Side-chain recognition between a minibinder and a blue copper protein

The target is a blue (type 1) copper domain-containing protein from Alphaproteobacteria: MLQRYYIKDRISEELQVEMLEMSYSPEILYSEVGDKIIWPKSKGHNVEFIAGPTGFSPPKRSKMNKQFDVVLDIPGVYYYWCTPHKGTGMIGLIVVGKDISNKNEISNAKAVGKSKKKLAGLIEKLND

The starting design is a minibinder of 89 residues: MSEDAREYLEDFQEFQGEPPIDPREMSLEELREERDDLADYIPKLERKLERARRAGDDPDAEEDLIIVLFQLKYMFRQVEEELERRESQ

Predicted complex (target, then binder):
């Protein structure tokens, strides 16, 4: 008797990250390859990717006050901030495919002002 | 001055010297849109800062507003200077 193993195909999802006054919510988003990640428009905020896994080409800095969408096709940790709010710690991480193998490279990425301590804290949370 | 306060001041000074955007990589349409958005938003945050100072009960929120306004005004100057440069050519 041949037993056939079915690997359930995952349906790509749309995930949202809110841009609050001085933070993203969630600050760490867990997604899978093929998911669409959406930042609904929020006054005074944008999305600027700073670092990601090898082979990632960061998109152009998103326009302030506009919705931004992305699909991240390379597994790994991605790091972004709000351009005008980066100094107050308004940063976020995205983990694609449960792959944290590049977290140490992300922990050494550019950070300014209050985002330095915030980035270290978010990276530490990835081990939970 | 404590070591923690000295480290923060050094980071803040370095941060203030770094340009937040590169307007030469923006299209003319993008530059004009950014200018208009900043011109609308900056006064709203200045009023929020004034209210925070008047209340006087949240120095961290006041500091955050000062940091953001510095960045927004720096971005606004960068955009205005690039628009002027292109219009003078």
């Amino acid at each position: 008797m041949l037993q056939r193993y079915y690997i359930k195909d995952r349906i790509s999802e749309e995930l949202q990250v809110e841009m609050l006054e001085m933070s993203y919510s969630p600050e760490i988003l867990y997604s899978e390859v093929g998911d669409k990640i959406i930042w609904p428009k929020s006054k005074g905020h944008n999305v600027e990717f700073i670092a990601g896994p090898t082979g990632f080409s960061p998109p152009k800095r998103s326009k302030m006050n506009k919705q931004f969408d992305v699909v991240l096709d390379i597994p790994g940790v991605y790091y972004y901030w709000c351009t005008p709010h980066k100094g107050t710690g308004m940063i976020g991480l995205i983990v694609v495919g449960k792959d944290i193998s590049n977290k140490n490279e992300i922990s050494n990425a550019k950070a300014v002002g209050k985002s330095k301590k915030k980035l270290a804290g978010l990276i530490e949370k990835l081990n939970d | 001055m404590s070591e923690d306060a000295r480290e923060y001041l050094e980071d803040f000074q370095e941060f203030q010297g770094e340009p937040p955007i590169d307007p030469r990589e923006m299209s003319l349409e993008e530059l004009r849109e950014e200018r208009d958005d900043l011109a609308d938003y900056i006064p709203k945050l200045e009023r929020k800062l004034e209210r925070a100072r008047r209340a006087g009960d949240d120095p961290d929120a006041e500091e955050d507003l000062i940091i953001v306004l510095f960045q927004l005004k720096y971005m606004f100057r960068q955009v205005e200077e690039e628009l002027e440069r292109r219009e003078s050519q």

The site on the target has a largely uncharged center, formed by Met22, Gly44, Met64 and much of the stretch from Thr83 to Thr88. Around it lie Glu21 and many basic residues, including Lys43, Lys60, Arg61, Lys63, Lys110, Lys114 and Lys116. The starting binder lays its third helix across the center, while its first two helices reach the charged rim.

All structures here are computed, and each effect comes from comparing predicted interfaces rather than from measurement. Every round edits the best design so far and is judged against it.

Round 1 tries M75F, and its predicted effect on binding is strongly unfavorable. Met75, on the binder's third helix, rests against target Thr83 and Pro84. With phenylalanine there, the binder can no longer be placed on the target with confidence. Both side chains are hydrophobic, so the likely difficulty is shape: methionine can bend to fit a surface that a rigid ring cannot.

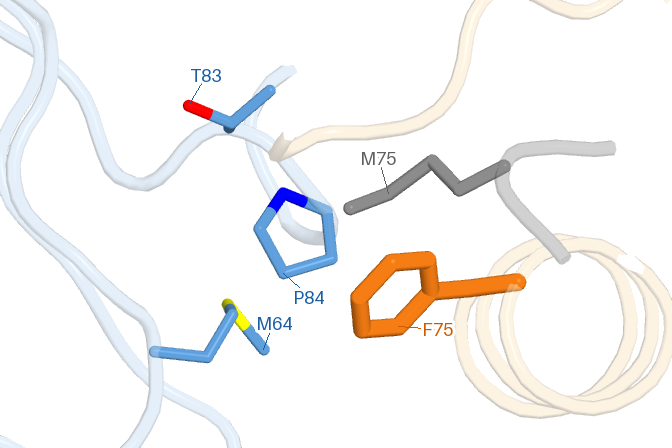
M75F beside target Met64, Thr83 and Pro84, with the old side chain in gray, the new one in orange and target residues in blue. Dashes in these pictures mark polar contacts in a single prediction; the text follows the consensus of the predictions, so the two can differ.

For F15W/I21Y/E63Q, in round 2, the model expects binding to fall steeply. Beforehand, binder Phe15 in the first helix lies against target Lys86, Gly87 and Val112, binder Ile21 in the following loop touches target Arg61, and binder Glu63 pairs with target Lys114. The variant has no reliable bound arrangement. Either the added bulk or the lost charge could be responsible.

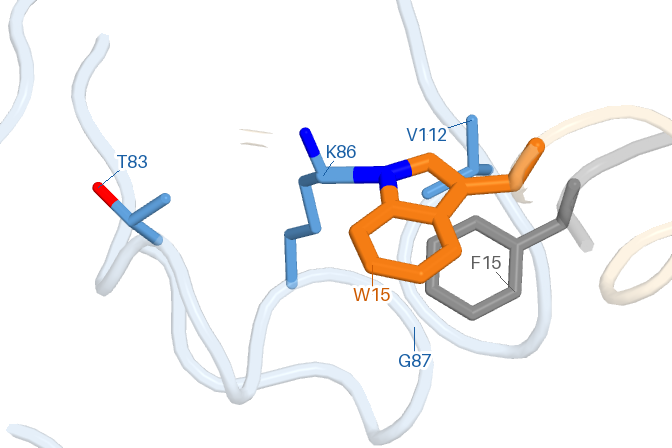
F15W with target Thr83, Lys86, Gly87 and Val112.

In round 3, E18Y/V68I/L72Y is expected to weaken binding greatly. The edits remove the loop acid that pairs with target Lys110 and enlarge two residues of the third helix: Val68, which meets target Met22 and His85, and Leu72, which meets target Pro84. No convincing complex emerges. Crowding at the center is plausible, though no edit is tested alone.

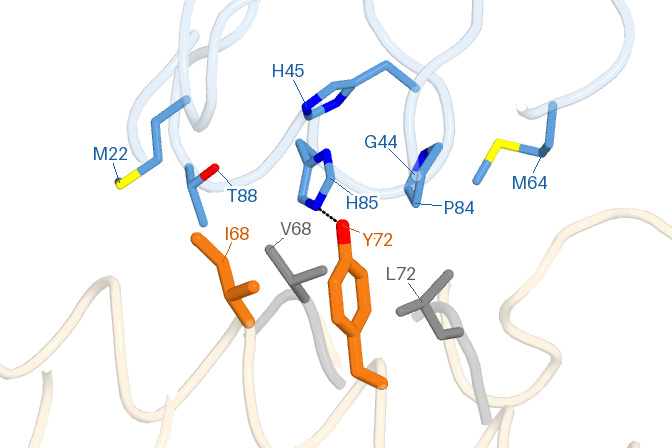
V68I and L72Y among target Met22, Met64, Pro84 and His85.

The I21K/P43A/Q78R variant of round 4 is predicted to bind far less tightly than the best design so far. Of the binder residues replaced, only Ile21 has a consistent partner, target Arg61. The variant's placement is uncertain. Added positive charge may be repelled by the basic rim, and replacing a proline may alter the shape of the second helix.

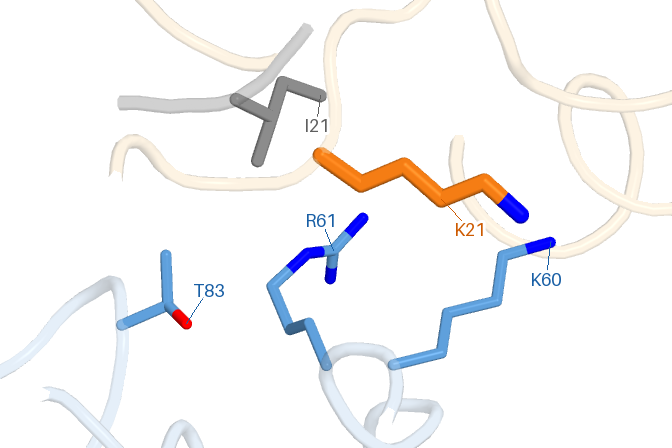
I21K, laid onto the earlier design's pose, near target Lys60, Arg61 and Thr83.

Round 5 introduces F15M/I21H/L65F, whose computed effect on binding is unfavorable. Binder His21 keeps the contact with target Arg61 and adds a hydrogen bond, binder Phe65 settles against target Met22, which leucine only grazed, and binder Val68 reaches target Pro84. Binder Met15, however, retains none of the phenylalanine's contacts. That loss on the first helix may outweigh the gains.

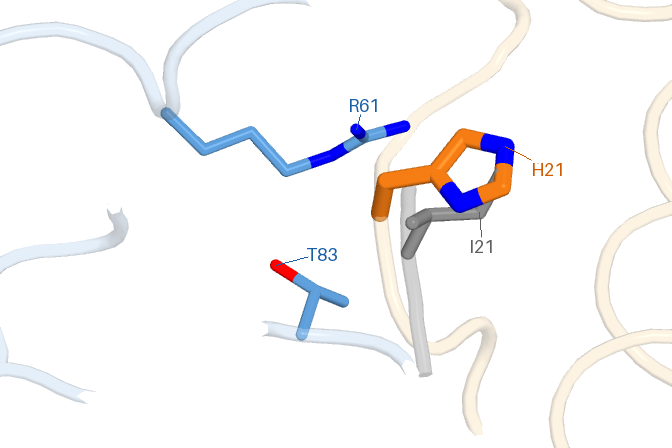
I21H with target Arg61 and Thr83.

For E18K, in round 6, the model expects a large drop in binding. Glu18, in the binder's loop, forms a salt bridge with target Lys110, whereas the lysine finds no lasting partner. The reversal probably costs both that pairing and some general attraction to a positively charged surface.

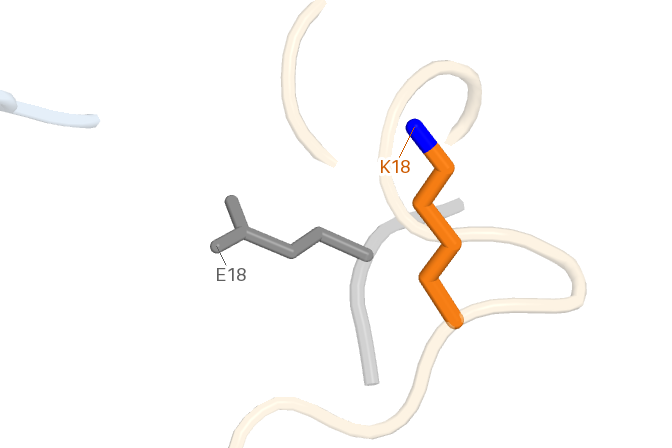
E18K, with the old binder laid onto the new pose and no target residue close enough to be drawn.

In round 7, Y41L/I67G/V68H is expected to impair binding severely. All three positions face the center: binder Tyr41 lies on target Lys43 and Gly44, binder Ile67 on target Gly87 and Thr88, and binder Val68 on target Met22 and His85. The variant cannot be positioned reliably. Glycine removes a side chain and tends to loosen a helix, while histidine brings a polar ring into a packed region, so several causes are possible.

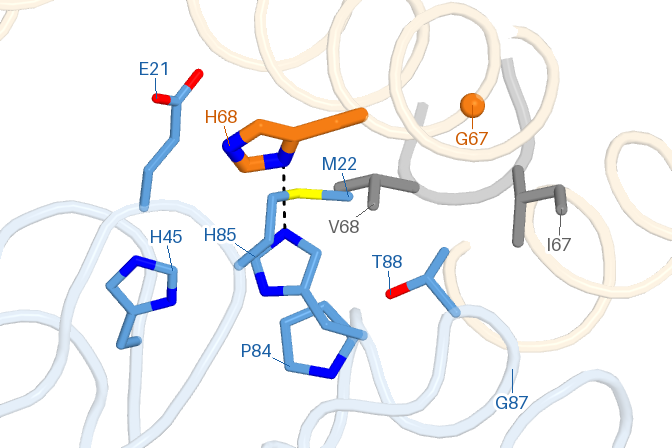
V68H and I67G with target Met22, His85, Gly87 and Thr88.

In round 8, the complex with the D37T/E63Y/Q71W variant is predicted to be much weaker than that with the best design so far. Binder Asp37 only brushes target Met64 and Asn65, but binder Glu63 pairs with target Lys114 and binder Gln71 sits against target Pro84. The new contacts are too uncertain to read. The missing acid and the bulky tryptophan are both reasonable suspects.

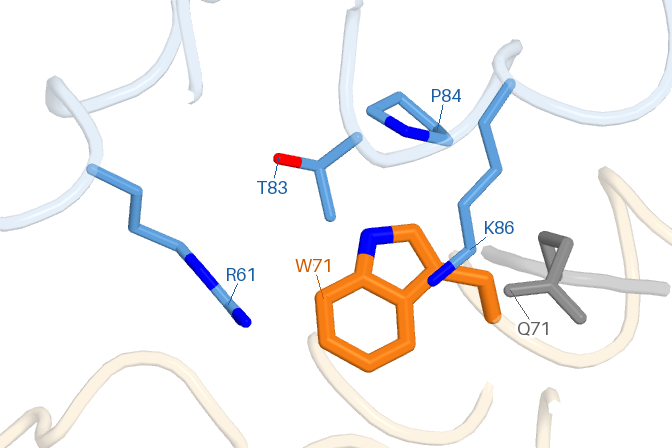
Q71W with target Arg61, Thr83, Pro84 and Lys86.

Round 9 tests D37A, and its predicted effect on binding is favorable. At this position in the second helix, alanine skims target Met64 and Asn65 much as aspartate does, and elsewhere binder Glu33 loses its salt bridge to target Lys66. The contacts do not explain the gain. Alanine may steady the helix, or spare the cost of stripping water from a carboxylate beside a methionine. D37A is carried forward.

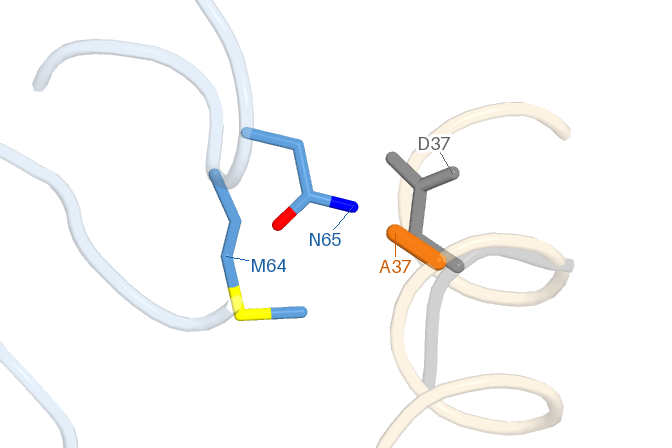
D37A beside target Met64 and Asn65.

For Y8F/F15E/L38I, in round 10, the model expects binding to rise. Binder Phe15, which in the D37A design only grazes target Val112, gives way to a glutamate that lies against target Val112 and Lys116 and forms a salt bridge with the latter. It also hydrogen-bonds to the backbone of target Gly113 and makes a backbone hydrogen bond with target Lys110. Binder Phe8 rests on target Gly113 and Lys114, where tyrosine scarcely reached target Gly87, and binder Ile38 keeps leucine's contact with target Met64.

Nearby, binder Phe12 gains contact with target Gly87 and binder Gln16 hydrogen-bonds to target Lys86 and Lys110, although binder Glu18 loses its salt bridge. The first helix appears better seated, but the credit cannot be divided among the edits. All three are carried forward.

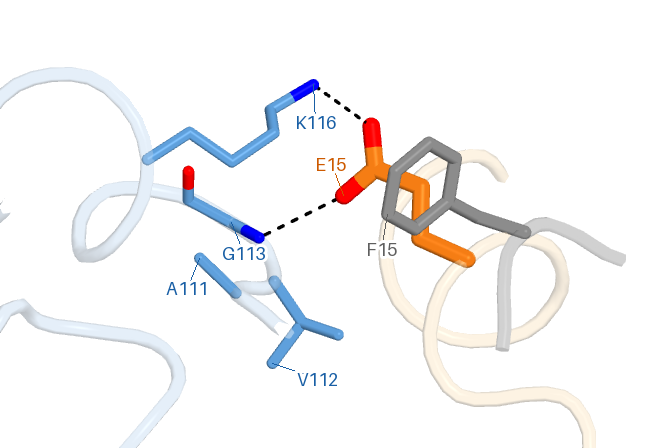
F15E with target Ala111, Val112, Gly113 and Lys116.

In round 11, Y41E is expected to weaken binding sharply. Tyr41, on the binder's second helix, now covers target Lys43, Gly44 and His85 and hydrogen-bonds to the histidine. Glutamate touches only target Gly44 and Met64, and forms no salt bridge with target Lys43. This spot seems to reward a broad ring and its hydroxyl more than a complementary charge.

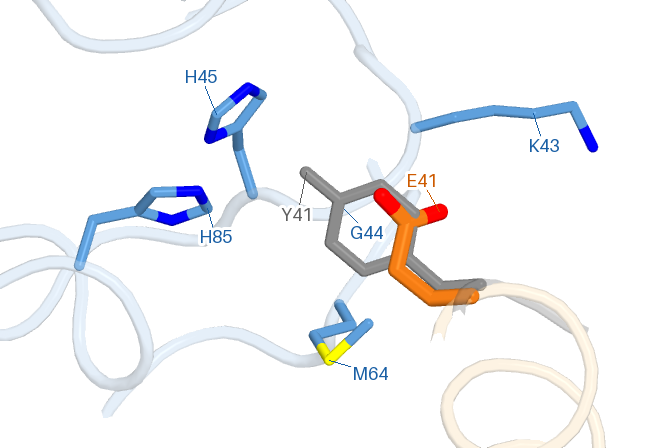
Y41E with target Lys43, Gly44, Met64 and His85.

The P23L variant of round 12 is predicted to bind less tightly than the best design so far. Pro23, in the binder's loop, has no regular contact with the target, and leucine makes only a glancing one with target Arg61. The first helix gains some contacts, but binder Phe12 and Glu15 both leave target Val112. Proline's rigidity may help to position that helix.

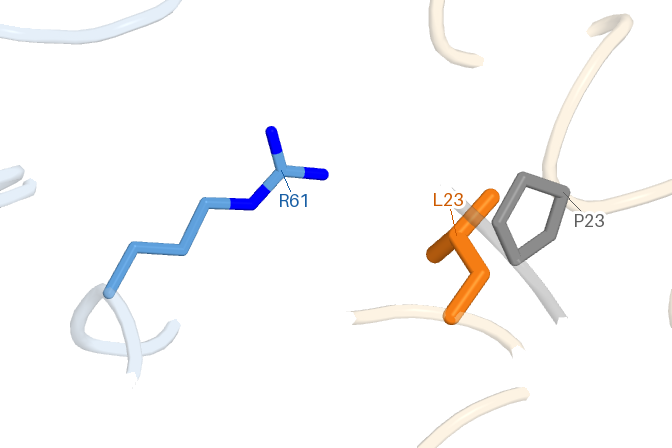
P23L near target Arg61.

Round 13 brings M26E, with an unfavorable computed effect on binding. Binder Met26, also in the loop, lightly touches target Arg61, while glutamate forms salt bridges with target Lys60 and Lys63. Other charge pairs appear too, yet binder Glu15 loses its hydrogen bond to target Gly113, and binder Gln16 loses those to target Lys86 and Lys110. Salt bridges at the rim, where water competes, may be poor compensation.

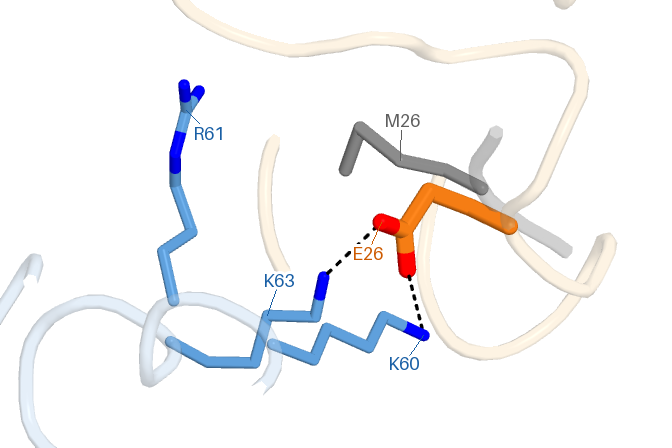
M26E with target Lys60, Arg61 and Lys63.

For A5I/P19Y/Y41E, in round 14, the model expects binding to fall. Binder Ile5, like the alanine, has no settled contact, and binder Tyr19 just reaches target Arg61. Binder Glu41 keeps only target Gly44 among the tyrosine's partners. The loss is milder than with Y41E alone, perhaps because binder Asp4 and Glu7 gain salt bridges to target Lys114 and Lys116.

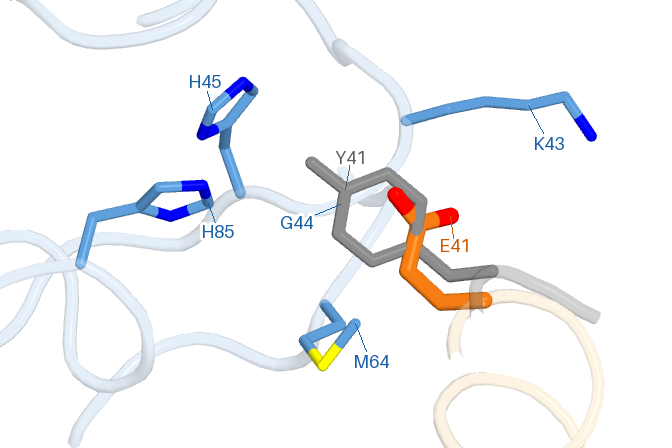
Y41E with target Lys43, Gly44, His45, Met64 and His85.

In round 15, K48N is expected to weaken binding. Lys48, on the binder's second helix, forms a salt bridge with target Glu21, an acidic exception on the basic rim. Asparagine hardly reaches that residue, which suggests that the position needs length, positive charge or both.

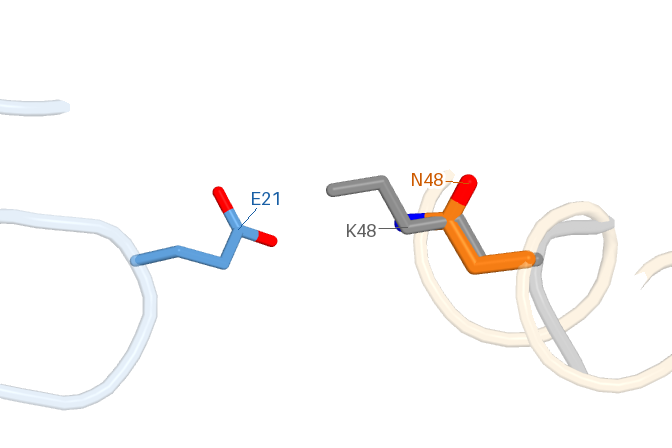
K48N opposite target Glu21.

In round 16, the complex with the E30D variant is predicted to be less tight than that with the best design so far. Glu30, on the binder's second helix, pairs with target Lys60 and lies along target Lys63. Aspartate pairs with target Lys63 instead. Salt bridges return elsewhere, but binder Phe12, Glu15 and Gln16 each lose an interaction. Since the charge is unchanged, the shorter reach may be shifting the binder on the site.

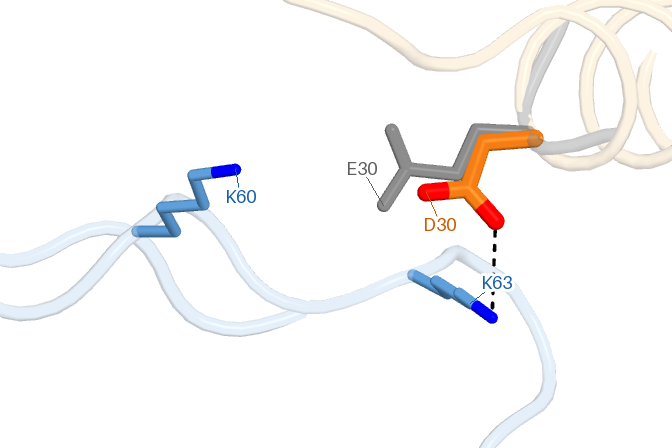
E30D with target Lys60 and Lys63.

The best design overall is that of round 10, which carries Y8F/F15E/D37A/L38I. Its interface is modelled with confidence, and it is predicted to bind far better than the start.

Its sequence is: MSEDAREFLEDFQEEQGEPPIDPREMSLEELREERDAIADYIPKLERKLERARRAGDDPDAEEDLIIVLFQLKYMFRQVEEELERRESQ

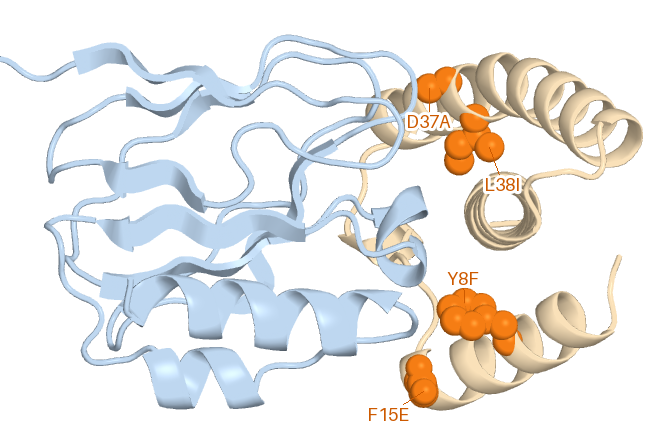
The whole final complex, with the target in pale blue, the binder in pale orange and the side chains that differ from the start as orange spheres.

The predictions favor a binder with a closely fitted center. On the third helix, Ile67, Val68, Gln71, Leu72 and Met75 cover target Met22 and the surface around target Pro84 and His85. Every variant that puts a ring at one of these positions fares far worse, although only M75F is tested alone. On the second helix, the preference is for tyrosine at 41, against target His85, and for alanine over aspartate at 37, which joins an aliphatic residue at 38 beside target Met64. On the first helix, the favored set is Phe8, Phe12, Glu15 and Gln16, which together supply packing and hydrogen bonds around target Lys86 and from target Lys110 to Lys116.

At the rim, the favored design sets acids at binder positions 30, 33, 34, 40, 63 and 64 against the target's basic residues, with glutamate preferred to aspartate at 30, and keeps binder Lys48 opposite target Glu21. The predictions argue against lysine at binder position 18, glutamate at 41 and leucine in place of binder Pro23, and against extra salt bridges that come at the expense of the first helix's hydrogen bonds.